# Tuning an antibody Fv against a Kazal-like domain

The surface covered by this antibody Fv consisted mostly of loops, together with a short strand and the edge of a helix. It belonged to a Kazal-like domain-containing protein from Bacteroidota. All structures and binding changes described here were predicted by computation, and none was measured.

Target sequence: MKRILIAALCFLLCQATCKETSQCKGEPQPDCACTMQYDPVCGCDGKTYGNACSAACAGVKKWTAGECP

Starting Fv: VH: EVQLVESGAEVKKPGSSVKVSCKASGDTFSNSYISWVRQAPGQGLEWMGGILPKNGDTNYAQKFQGRVTITADESTSTAYMELSSLRSEDTAVYYCARLQFLESSGSSYLPVMDVWGQGTTVTVSS VL: QSALTQPASVSGSLGQSVTISCTGSSSDVGRLPTVSWYQQHPGKAPNLMIYDSNRASGVSNRFSGSKSGNTASLTISGLQAEDEADYYCSSVKKYSDHVFGGGTKLTVL

This is the structural model for those sequences.
């Protein structure tokens, strides 16, 4: 019973994590302002943004440094 | 929709300064990065720098560092480029342009100048 | 010196096709960064035509952009007299200023 409940909780937590991953992008920020320095990042949406600020302005919540592979 | 209108032609002496204006019409001046590009007679295009009006952040090309000052006035939707210690080599047409990132079909955002002013001719002669 | 190399001039006859090249001289990964293309008629401001392989709003489908290895290309098909202009490629490298190629004068014969 405890192992089944733990497995069900892990599944529910995986579902929540997957939803957060699928919700990589929130609403774009209309008042967002960024320099045009080219220091690219790879957003969690798989797109290369010109810099971290531009990714955040587009509503991307997570990224890694550098262009997408 | 967005238009950039620059100030009129200038004739300057060596050692003086020039200040060119770039007035934006349309929405979102404060969030629009305004850059400056010059073109000497018979020559190519040369990026000088730019400004984000909302917070006053500037970028300058290394070649012009120390001689160029770029400012903006949100209340008049106008950007300014001032070039000091003028020489004959500074004779050129000076353009303002809106710089922004556009998404390509390859899922990359590319920096482009999508709206240009008409250009301001600055002649430096003794 | 420009890091983007263009031929100084190209020519083509009315109704034909012409290709203008833009070759990178250095890159961290040995590839040309993605480029954009600007058209400039005499006495006028430059106008954005192509970014990567995308046409800017209002640009004729006679204009197309492509890239292979270290060379980007602007192809203009069905040449018309009004296509006679200067053409500039442009790009930016990581941590670098914006860079323009030296420009190519297109003559329509």
């Amino acid at each position: 019973m405890k192992r089944i409940l733990i497995a069900a909780l892990c599944f529910l937590l995986c579902q929540a994590t997957c939803k957060e991953t699928s919700q990589c992008k929130g609403e774009p920020q209309p008042d967002c302002a960024c320099t045009m320095q080219y220091d690219p990042v790879c957003g969690c949406d798989g797109k290369t943004y010109g810099n971290a600020c531009s990714a955040a302005c587009a509503g991307v919540k997570k990224w890694t440094a550098g262009e997408c592979p | 929709e967005v238009q950039l209108v620059e100030s009129g032609a200038e004739v300057k002496k060596p050692g003086s300064s020039v200040k060119v204006s770039c007035k934006a019409s349309g929405d979102t001046f404060s969030n629009s990065y305004i850059s400056w590009v010059r073109q000497a007679p018979g020559q190519g295009l040369e990026w000088m720098g730019g400004i984000l009006p909302k917070n006053g952040d500037t970028n300058y090309a290394q070649k012009f560092q120390g001689r160029v000052t770029i400012t903006a006035d949100e209340s008049t939707s106008t950007a300014y480029m001032e070039l000091s210690s003028l020489r004959s080599e500074d004779t050129a047409v000076y353009y303002c342009a809106r710089l922004q990132f556009l998404e390509s079909s390859g899922s990359s955002y590319l920096p482009v100048m999508d709206v240009w002013g008409q250009g301001t001719t600055v002649t430096v002669s003794s | 010196q420009s890091a983007l190399t263009q031929p100084a001039s190209v020519s083509g006859s009315l109704g034909q096709s012409v290709t203008i090249s833009c070759t990178g001289s250095s890159s961290d990964v040995g590839r040309l960064p993605t480029v954009s293309w600007y058209q400039q008629h005499p006495g006028k401001a430059p106008n954005l035509m192509i970014y990567d392989s995308n046409r800017a709003s209002g640009v004729s489908n006679r204009f197309s952009g492509s890239k292979s290895g270290n060379t980007a290309s602007l192809t203009i098909s069905g040449l018309q007299a009004e296509d006679e202009a200067d053409y500039y490629c442009s790009s930016v490298k990581k941590y670098s200023d914006h860079v323009f190629g030296g420009g190519t004068k297109l003559t329509v014969l």

Antibody residues carry the label HC (heavy chain) or LC (light chain), and unlabelled residues belong to the target. Numbering runs sequentially along each chain and follows no antibody scheme. Each mutant was built on, and compared with, the baseline, meaning the best design up to that point.

## CDR-H3 along the target's strand

In the HC p.Ser108Arg mutant, predicted recognition of the target was better than in the starting design. The starting Fv could not be placed reliably on the target, so the serine's contacts were unknown. The arginine lay against Thr48 and formed a salt bridge with Glu67. Its long stem and positive tip plausibly suited a spot where a strand ran close to an acidic side chain. The mutation was carried forward.

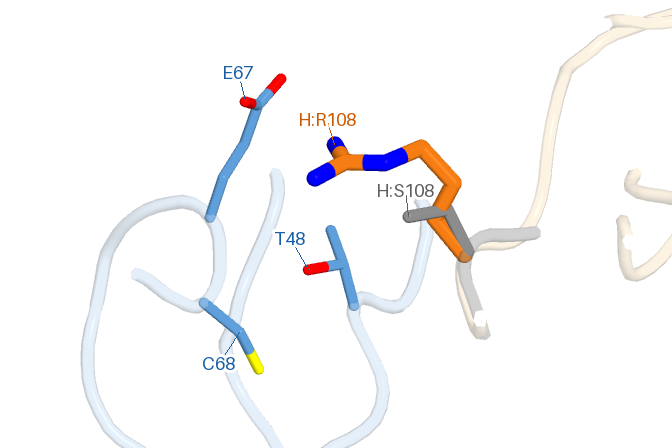
HC p.Ser108Arg is shown with the old side chain in gray, the new one in orange, and target Thr48, Glu67 and Cys68 in blue. Each close-up shows one of several predicted models, with close polar atoms joined by dashes; only those that persist from model to model count as bonds in the text.

With HC p.Ser107Gly, modelled binding improved over the baseline. Serine and glycine both made a main-chain hydrogen bond to the backbone of Thr48, so the contacts alone did not explain the gain. Glycine can adopt backbone angles that are costly for other residues, which may have eased the loop against the strand. This mutation also joined the baseline.

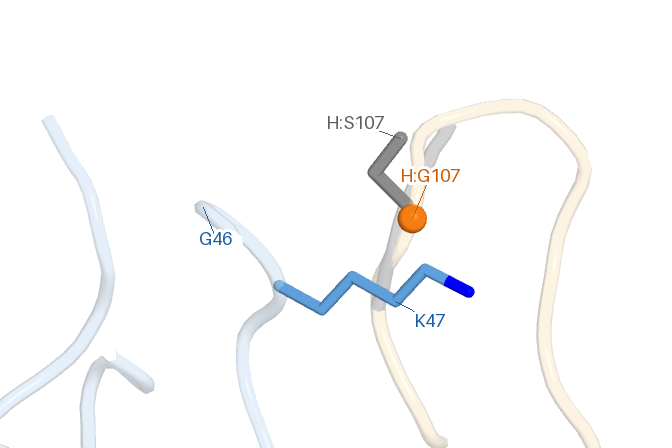
HC p.Ser107Gly is shown beside target Gly46 and Lys47.

## CDR-L3 and CDR-H3 around the central loop and strand

For LC p.Ser96Phe, the computed change in binding was a large decrease. The serine, in CDR-L3, had only grazed Gln37 and Tyr38, and with phenylalanine there was no dependable model of the complex. A bulky ring probably needed more room than this position offered, however little the serine had appeared to do. Serine stayed.

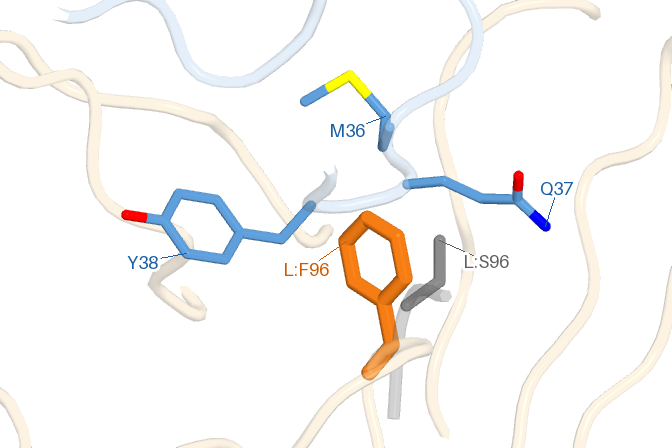
LC p.Ser96Phe is shown with target Met36, Gln37 and Tyr38.

The model estimated that HC p.Phe101Leu greatly diminished binding. This CDR-H3 phenylalanine had rested against Met36, Gly50, Asn51 and Ser54, spanning two loops and the helix. The leucine mutant had no well-defined placement. Leucine is also hydrophobic, but it presumably could not cover that patch as a broad, flat ring did. Phenylalanine was retained.

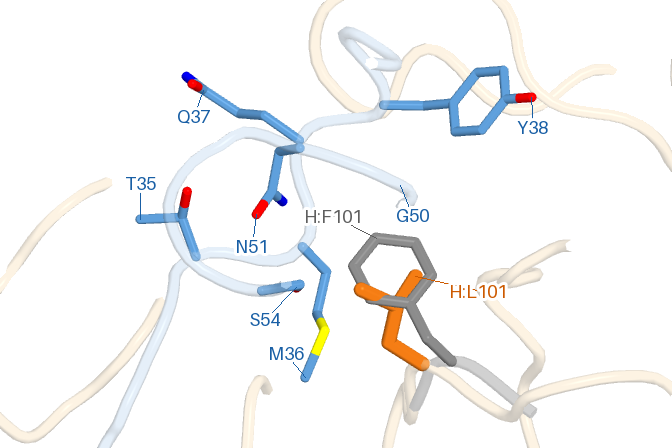
HC p.Phe101Leu is shown among target residues including Met36, Gly50, Asn51 and Ser54.

The LC p.Lys94Val mutation was expected to leave the antibody less able to bind. The CDR-L3 lysine had leaned on Asp39, whereas valine touched Pro40 instead. Although no salt bridge was modelled, a flexible, positively charged residue may have been a better neighbour for the aspartate than a short, nonpolar one. The baseline was unchanged.

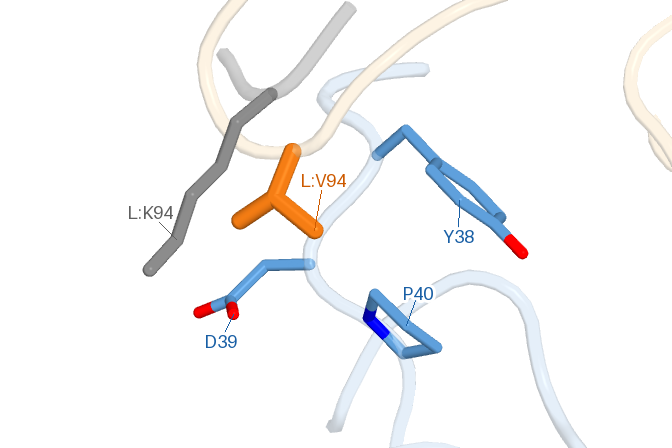
LC p.Lys94Val is shown near target Tyr38, Asp39 and Pro40.

In the LC p.Lys94Phe mutant, predicted recognition was far poorer than in the baseline. Where lysine had met Asp39, no trustworthy contacts could be assigned to phenylalanine, because the whole complex became uncertain. Taken with the valine result, this suggested that hydrophobic replacements, small or large, were ill suited to this acidic spot. Lysine was kept.

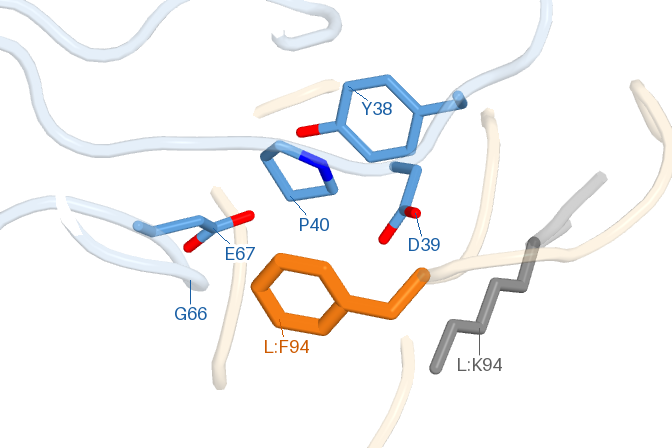
LC p.Lys94Phe is overlaid on the baseline pose, with target Tyr38, Asp39, Pro40, Gly66 and Glu67.

With HC p.Tyr109Val, modelled binding deteriorated sharply. The CDR-H3 tyrosine had paired its backbone with that of Thr48 and nestled against Tyr49, while the mutant settled into no convincing arrangement. Valine can make the same backbone hydrogen bond in principle, so loss of the aromatic side chain was the likelier cause. The mutation was dropped.

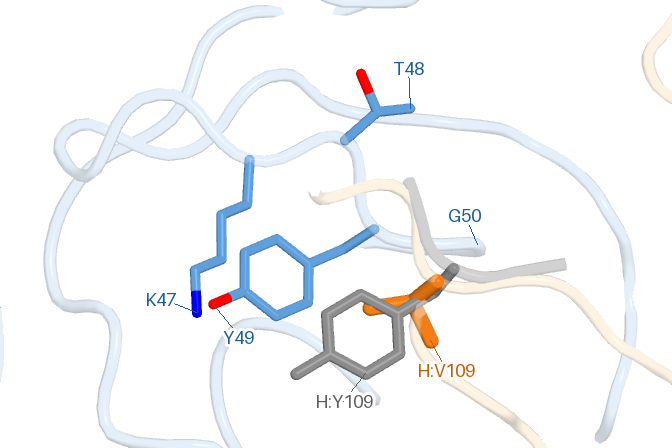
HC p.Tyr109Val is overlaid on the baseline pose, with target Lys47, Thr48, Tyr49 and Gly50.

## The HC loops facing Ala33 to Met36 and the strand

For HC p.Leu52Ile, the computed change in binding was a steep fall. Leucine, in CDR-H2, had covered Ala33 and Cys34. Isoleucine met Cys34 and Thr35, and HC Asn31 also lost its contact with Ala33. The two side chains are isomers, but isoleucine branches closer to the backbone, which may have spoiled the fit around Ala33. Leucine remained.

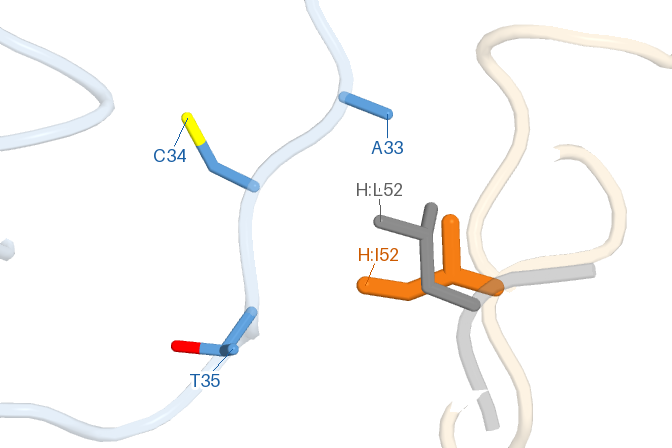
HC p.Leu52Ile is shown against target Ala33, Cys34 and Thr35.

The model estimated that HC p.Tyr33Trp severely weakened binding. The CDR-H1 tyrosine had sat against Thr35 and Met36, but the tryptophan mutant could not be positioned with confidence. Aromatic character was preserved, so the wider double ring was perhaps too large for the space beside this loop. Tyrosine stayed.

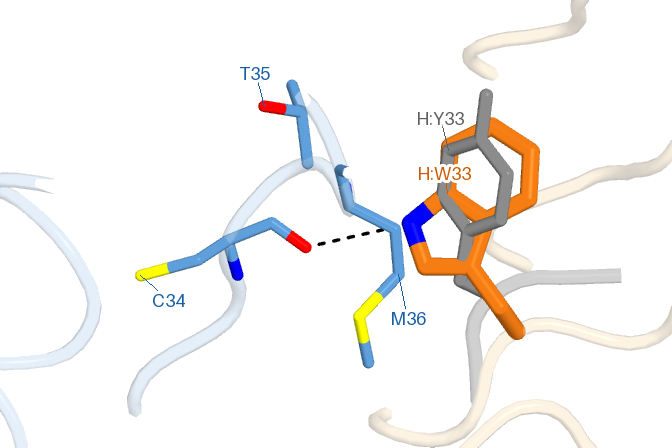
HC p.Tyr33Trp is shown with target Cys34, Thr35 and Met36.

The HC p.Gly107Leu mutation was predicted to leave the antibody much less able to bind. The backbone hydrogen bond to Thr48 survived, but the salt bridge between LC Arg31 and target Glu67 disappeared. Glycine had now outranked both serine and leucine, suggesting that a side chain here hindered the seating of CDR-H3, with effects that could reach the other chain. Glycine was retained.

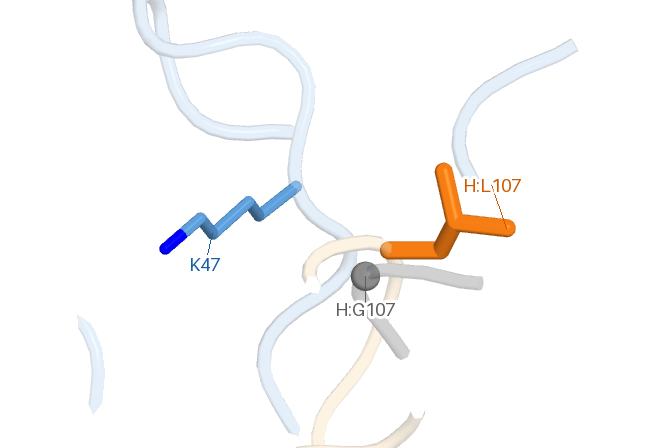
HC p.Gly107Leu is shown next to target Lys47.

In the HC p.Leu52Trp mutant, modelled recognition was much poorer than in the baseline. Leucine's contacts with Ala33 and Cys34 gave way to a complex too uncertain to interpret. Since both a reshaped and an enlarged side chain had fared badly, this site seemed to depend on leucine's shape as well as its hydrophobicity. The mutant was set aside.

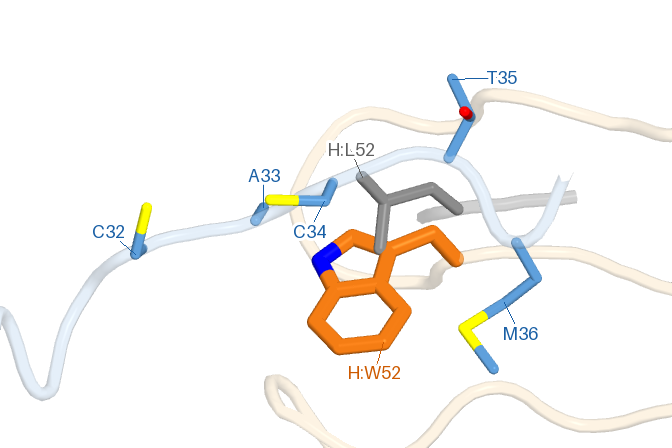
HC p.Leu52Trp is shown along the target stretch from Cys32 to Met36.

With HC p.Leu99Phe, predicted binding worsened relative to the baseline. Both residues touched Met36 from the base of CDR-H3. Elsewhere, HC Asn31 gained a contact with target Asp31, while LC Arg31 lost its salt bridge to Glu67. The larger ring may have nudged the target into a less favorable position. The mutation was not kept.

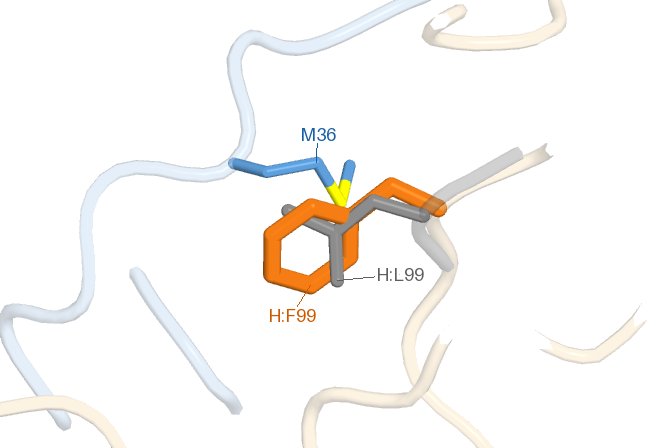
HC p.Leu99Phe is shown beside target Met36.

For HC p.Leu99Ala, the computed change in binding was an increase. Alanine still touched Met36, as leucine had, despite having only a methyl group to offer. The ranking followed size, with alanine ahead of leucine and leucine ahead of phenylalanine, so the methionine probably benefited from extra room. This mutant became the baseline.

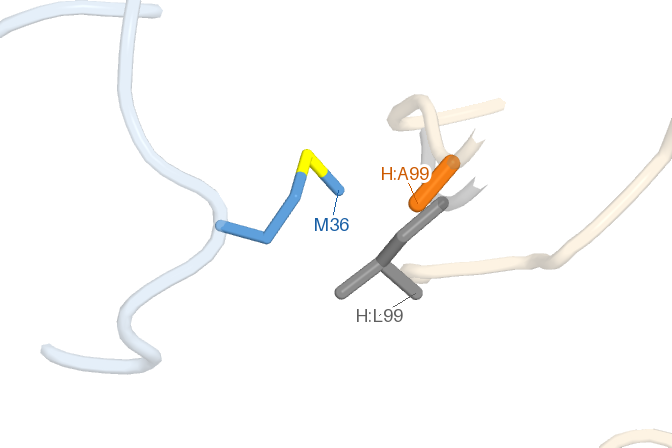
HC p.Leu99Ala is shown with target Met36.

## The LC rim and the surroundings of Met36

The model estimated that LC p.Pro33Glu left binding about the same. The CDR-L1 proline had made no consistent contact with the target. Glutamate brushed Glu67, and LC Thr34 gained a contact with Tyr38. That gain may have been offset by the approach of two negative charges, or both effects may have been minor. Proline stayed in the baseline.

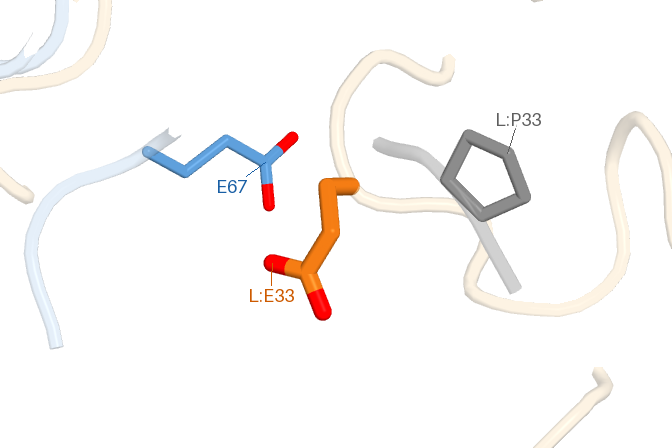
LC p.Pro33Glu is shown near target Glu67.

The HC p.Phe101Glu mutation was expected to leave the antibody far less able to bind. In this baseline, phenylalanine lay against Met36, Gly50 and Ser54. Glutamate kept the Met36 contact and formed hydrogen bonds to Ser54 and the backbone of Gly50, and HC Pro111 also reached Met36. The new bonds probably could not repay the loss of the ring and the cost of stripping water from a charged group. The mutation was discarded.

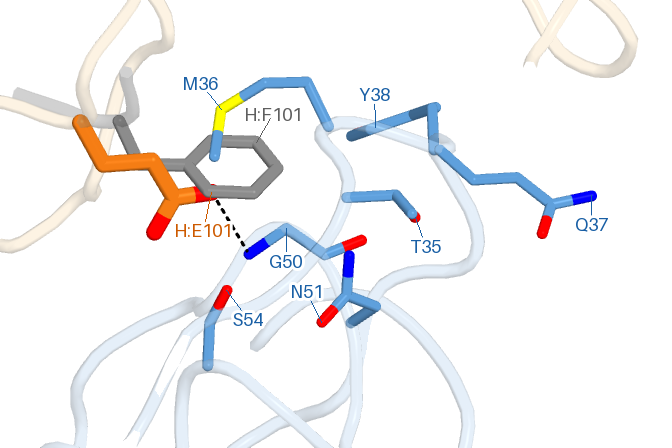
HC p.Phe101Glu is shown among target residues including Met36, Gly50 and Ser54.

In the LC p.Lys93Val mutant, predicted recognition was roughly equal to that of the baseline. This CDR-L3 lysine had only skimmed Tyr38, and valine made no lasting contact. Unlike its neighbour LC Lys94, it appeared to contribute little to the interface. The mutation was not carried forward.

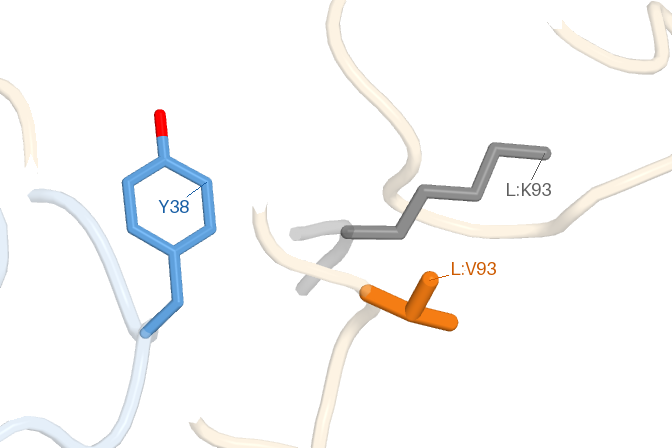
LC p.Lys93Val is shown beside target Tyr38.

With HC p.Tyr33Asn, modelled binding held about steady. Asparagine preserved tyrosine's contacts with Thr35 and Met36 and added a hydrogen bond to the backbone of Cys34, while HC Phe101 lost touch with Ser54. The position evidently did not need a ring, which fitted the idea that tryptophan had been too bulky. Tyrosine was kept.

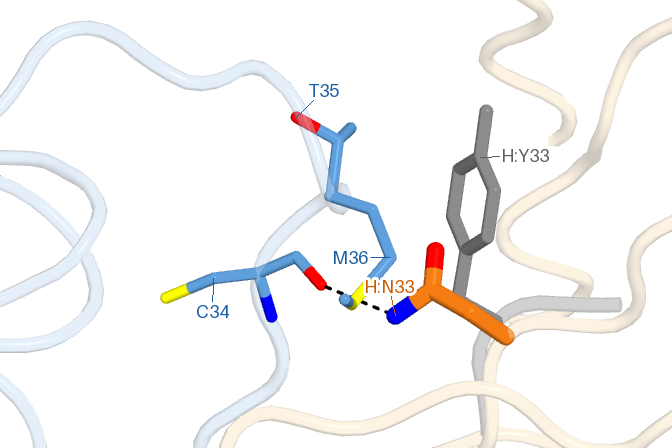
HC p.Tyr33Asn is shown against target Cys34, Thr35 and Met36.

For HC p.Phe101Trp, the computed change in binding was negligible. Tryptophan retained the contacts with Met36, Gly50 and Ser54, extended to Gln37 and Tyr38, and hydrogen-bonded to the backbone of Thr35. The wider footprint brought no predicted advantage, and phenylalanine stayed. Set beside leucine and glutamate, however, the result suggested that an aromatic face was what mattered here.

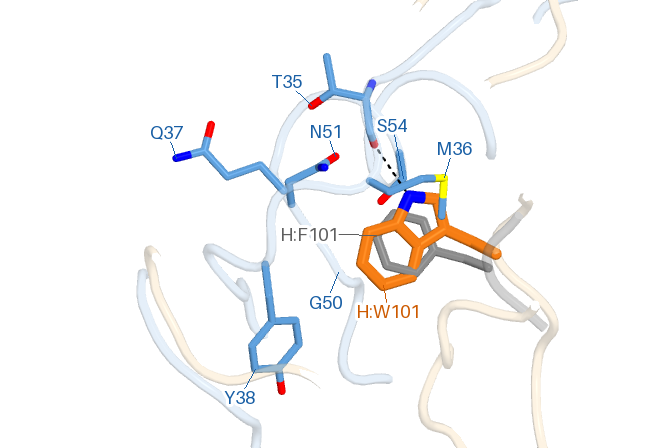
HC p.Phe101Trp is shown among target residues including Thr35, Met36, Gln37, Tyr38, Gly50 and Ser54.

## The interface as a whole

The best design combined HC p.Ser108Arg, HC p.Ser107Gly and HC p.Leu99Ala, all in CDR-H3. It ranked far above the starting Fv in predicted binding, and its interface was modelled with moderate confidence.

Final Fv: VH: EVQLVESGAEVKKPGSSVKVSCKASGDTFSNSYISWVRQAPGQGLEWMGGILPKNGDTNYAQKFQGRVTITADESTSTAYMELSSLRSEDTAVYYCARAQFLESSGGRYLPVMDVWGQGTTVTVSS VL: QSALTQPASVSGSLGQSVTISCTGSSSDVGRLPTVSWYQQHPGKAPNLMIYDSNRASGVSNRFSGSKSGNTASLTISGLQAEDEADYYCSSVKKYSDHVFGGGTKLTVL

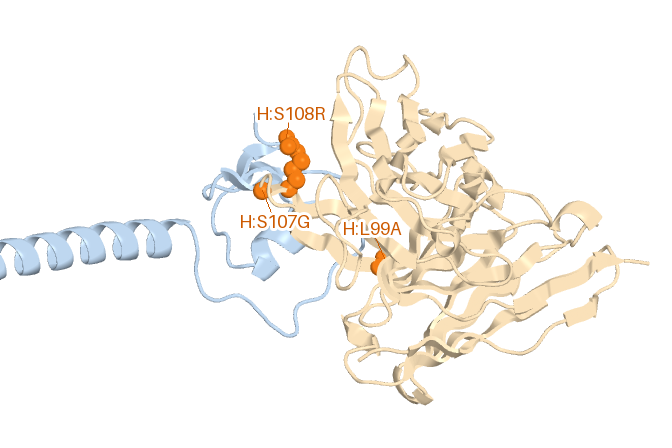
The final complex is shown with the target in pale blue, the antibody in pale orange, and the side chains that differ from the start as orange spheres.

Around target Met36, the predictions favored a small side chain at HC position 99, an aromatic one at HC position 101, and either tyrosine or asparagine at HC position 33. Leucine was preferred at HC position 52, where it covered Ala33 to Thr35 in the final model. HC Asn31, HC Lys54 and HC Asp57 also met this loop, but were never varied.

Along the strand, they favored glycine at HC position 107 and tyrosine at HC position 109, both bonded to the backbone of Thr48, with HC Arg108 between them. That arginine still lay against Thr48 in the final model, but the salt bridge to Glu67 came only from LC Arg31. HC Glu103 paired with Lys47, LC Val92 met Tyr38, and LC Tyr95 engaged Tyr38 and Asp39, though no mutant tested these three positions. Elsewhere in CDR-L3, lysine was preferred at LC position 94 and serine at LC position 96, while LC positions 33 and 93 each tolerated the one change tried.

The predictions argued against added bulk at HC positions 33, 52, 99 and 107 or LC position 96, isoleucine at HC position 52, hydrophobic residues at LC position 94, and loss of the rings at HC positions 101 and 109. Overall, they favored aromatic faces where the target offered surface to cover, and small residues where it seemed to need room.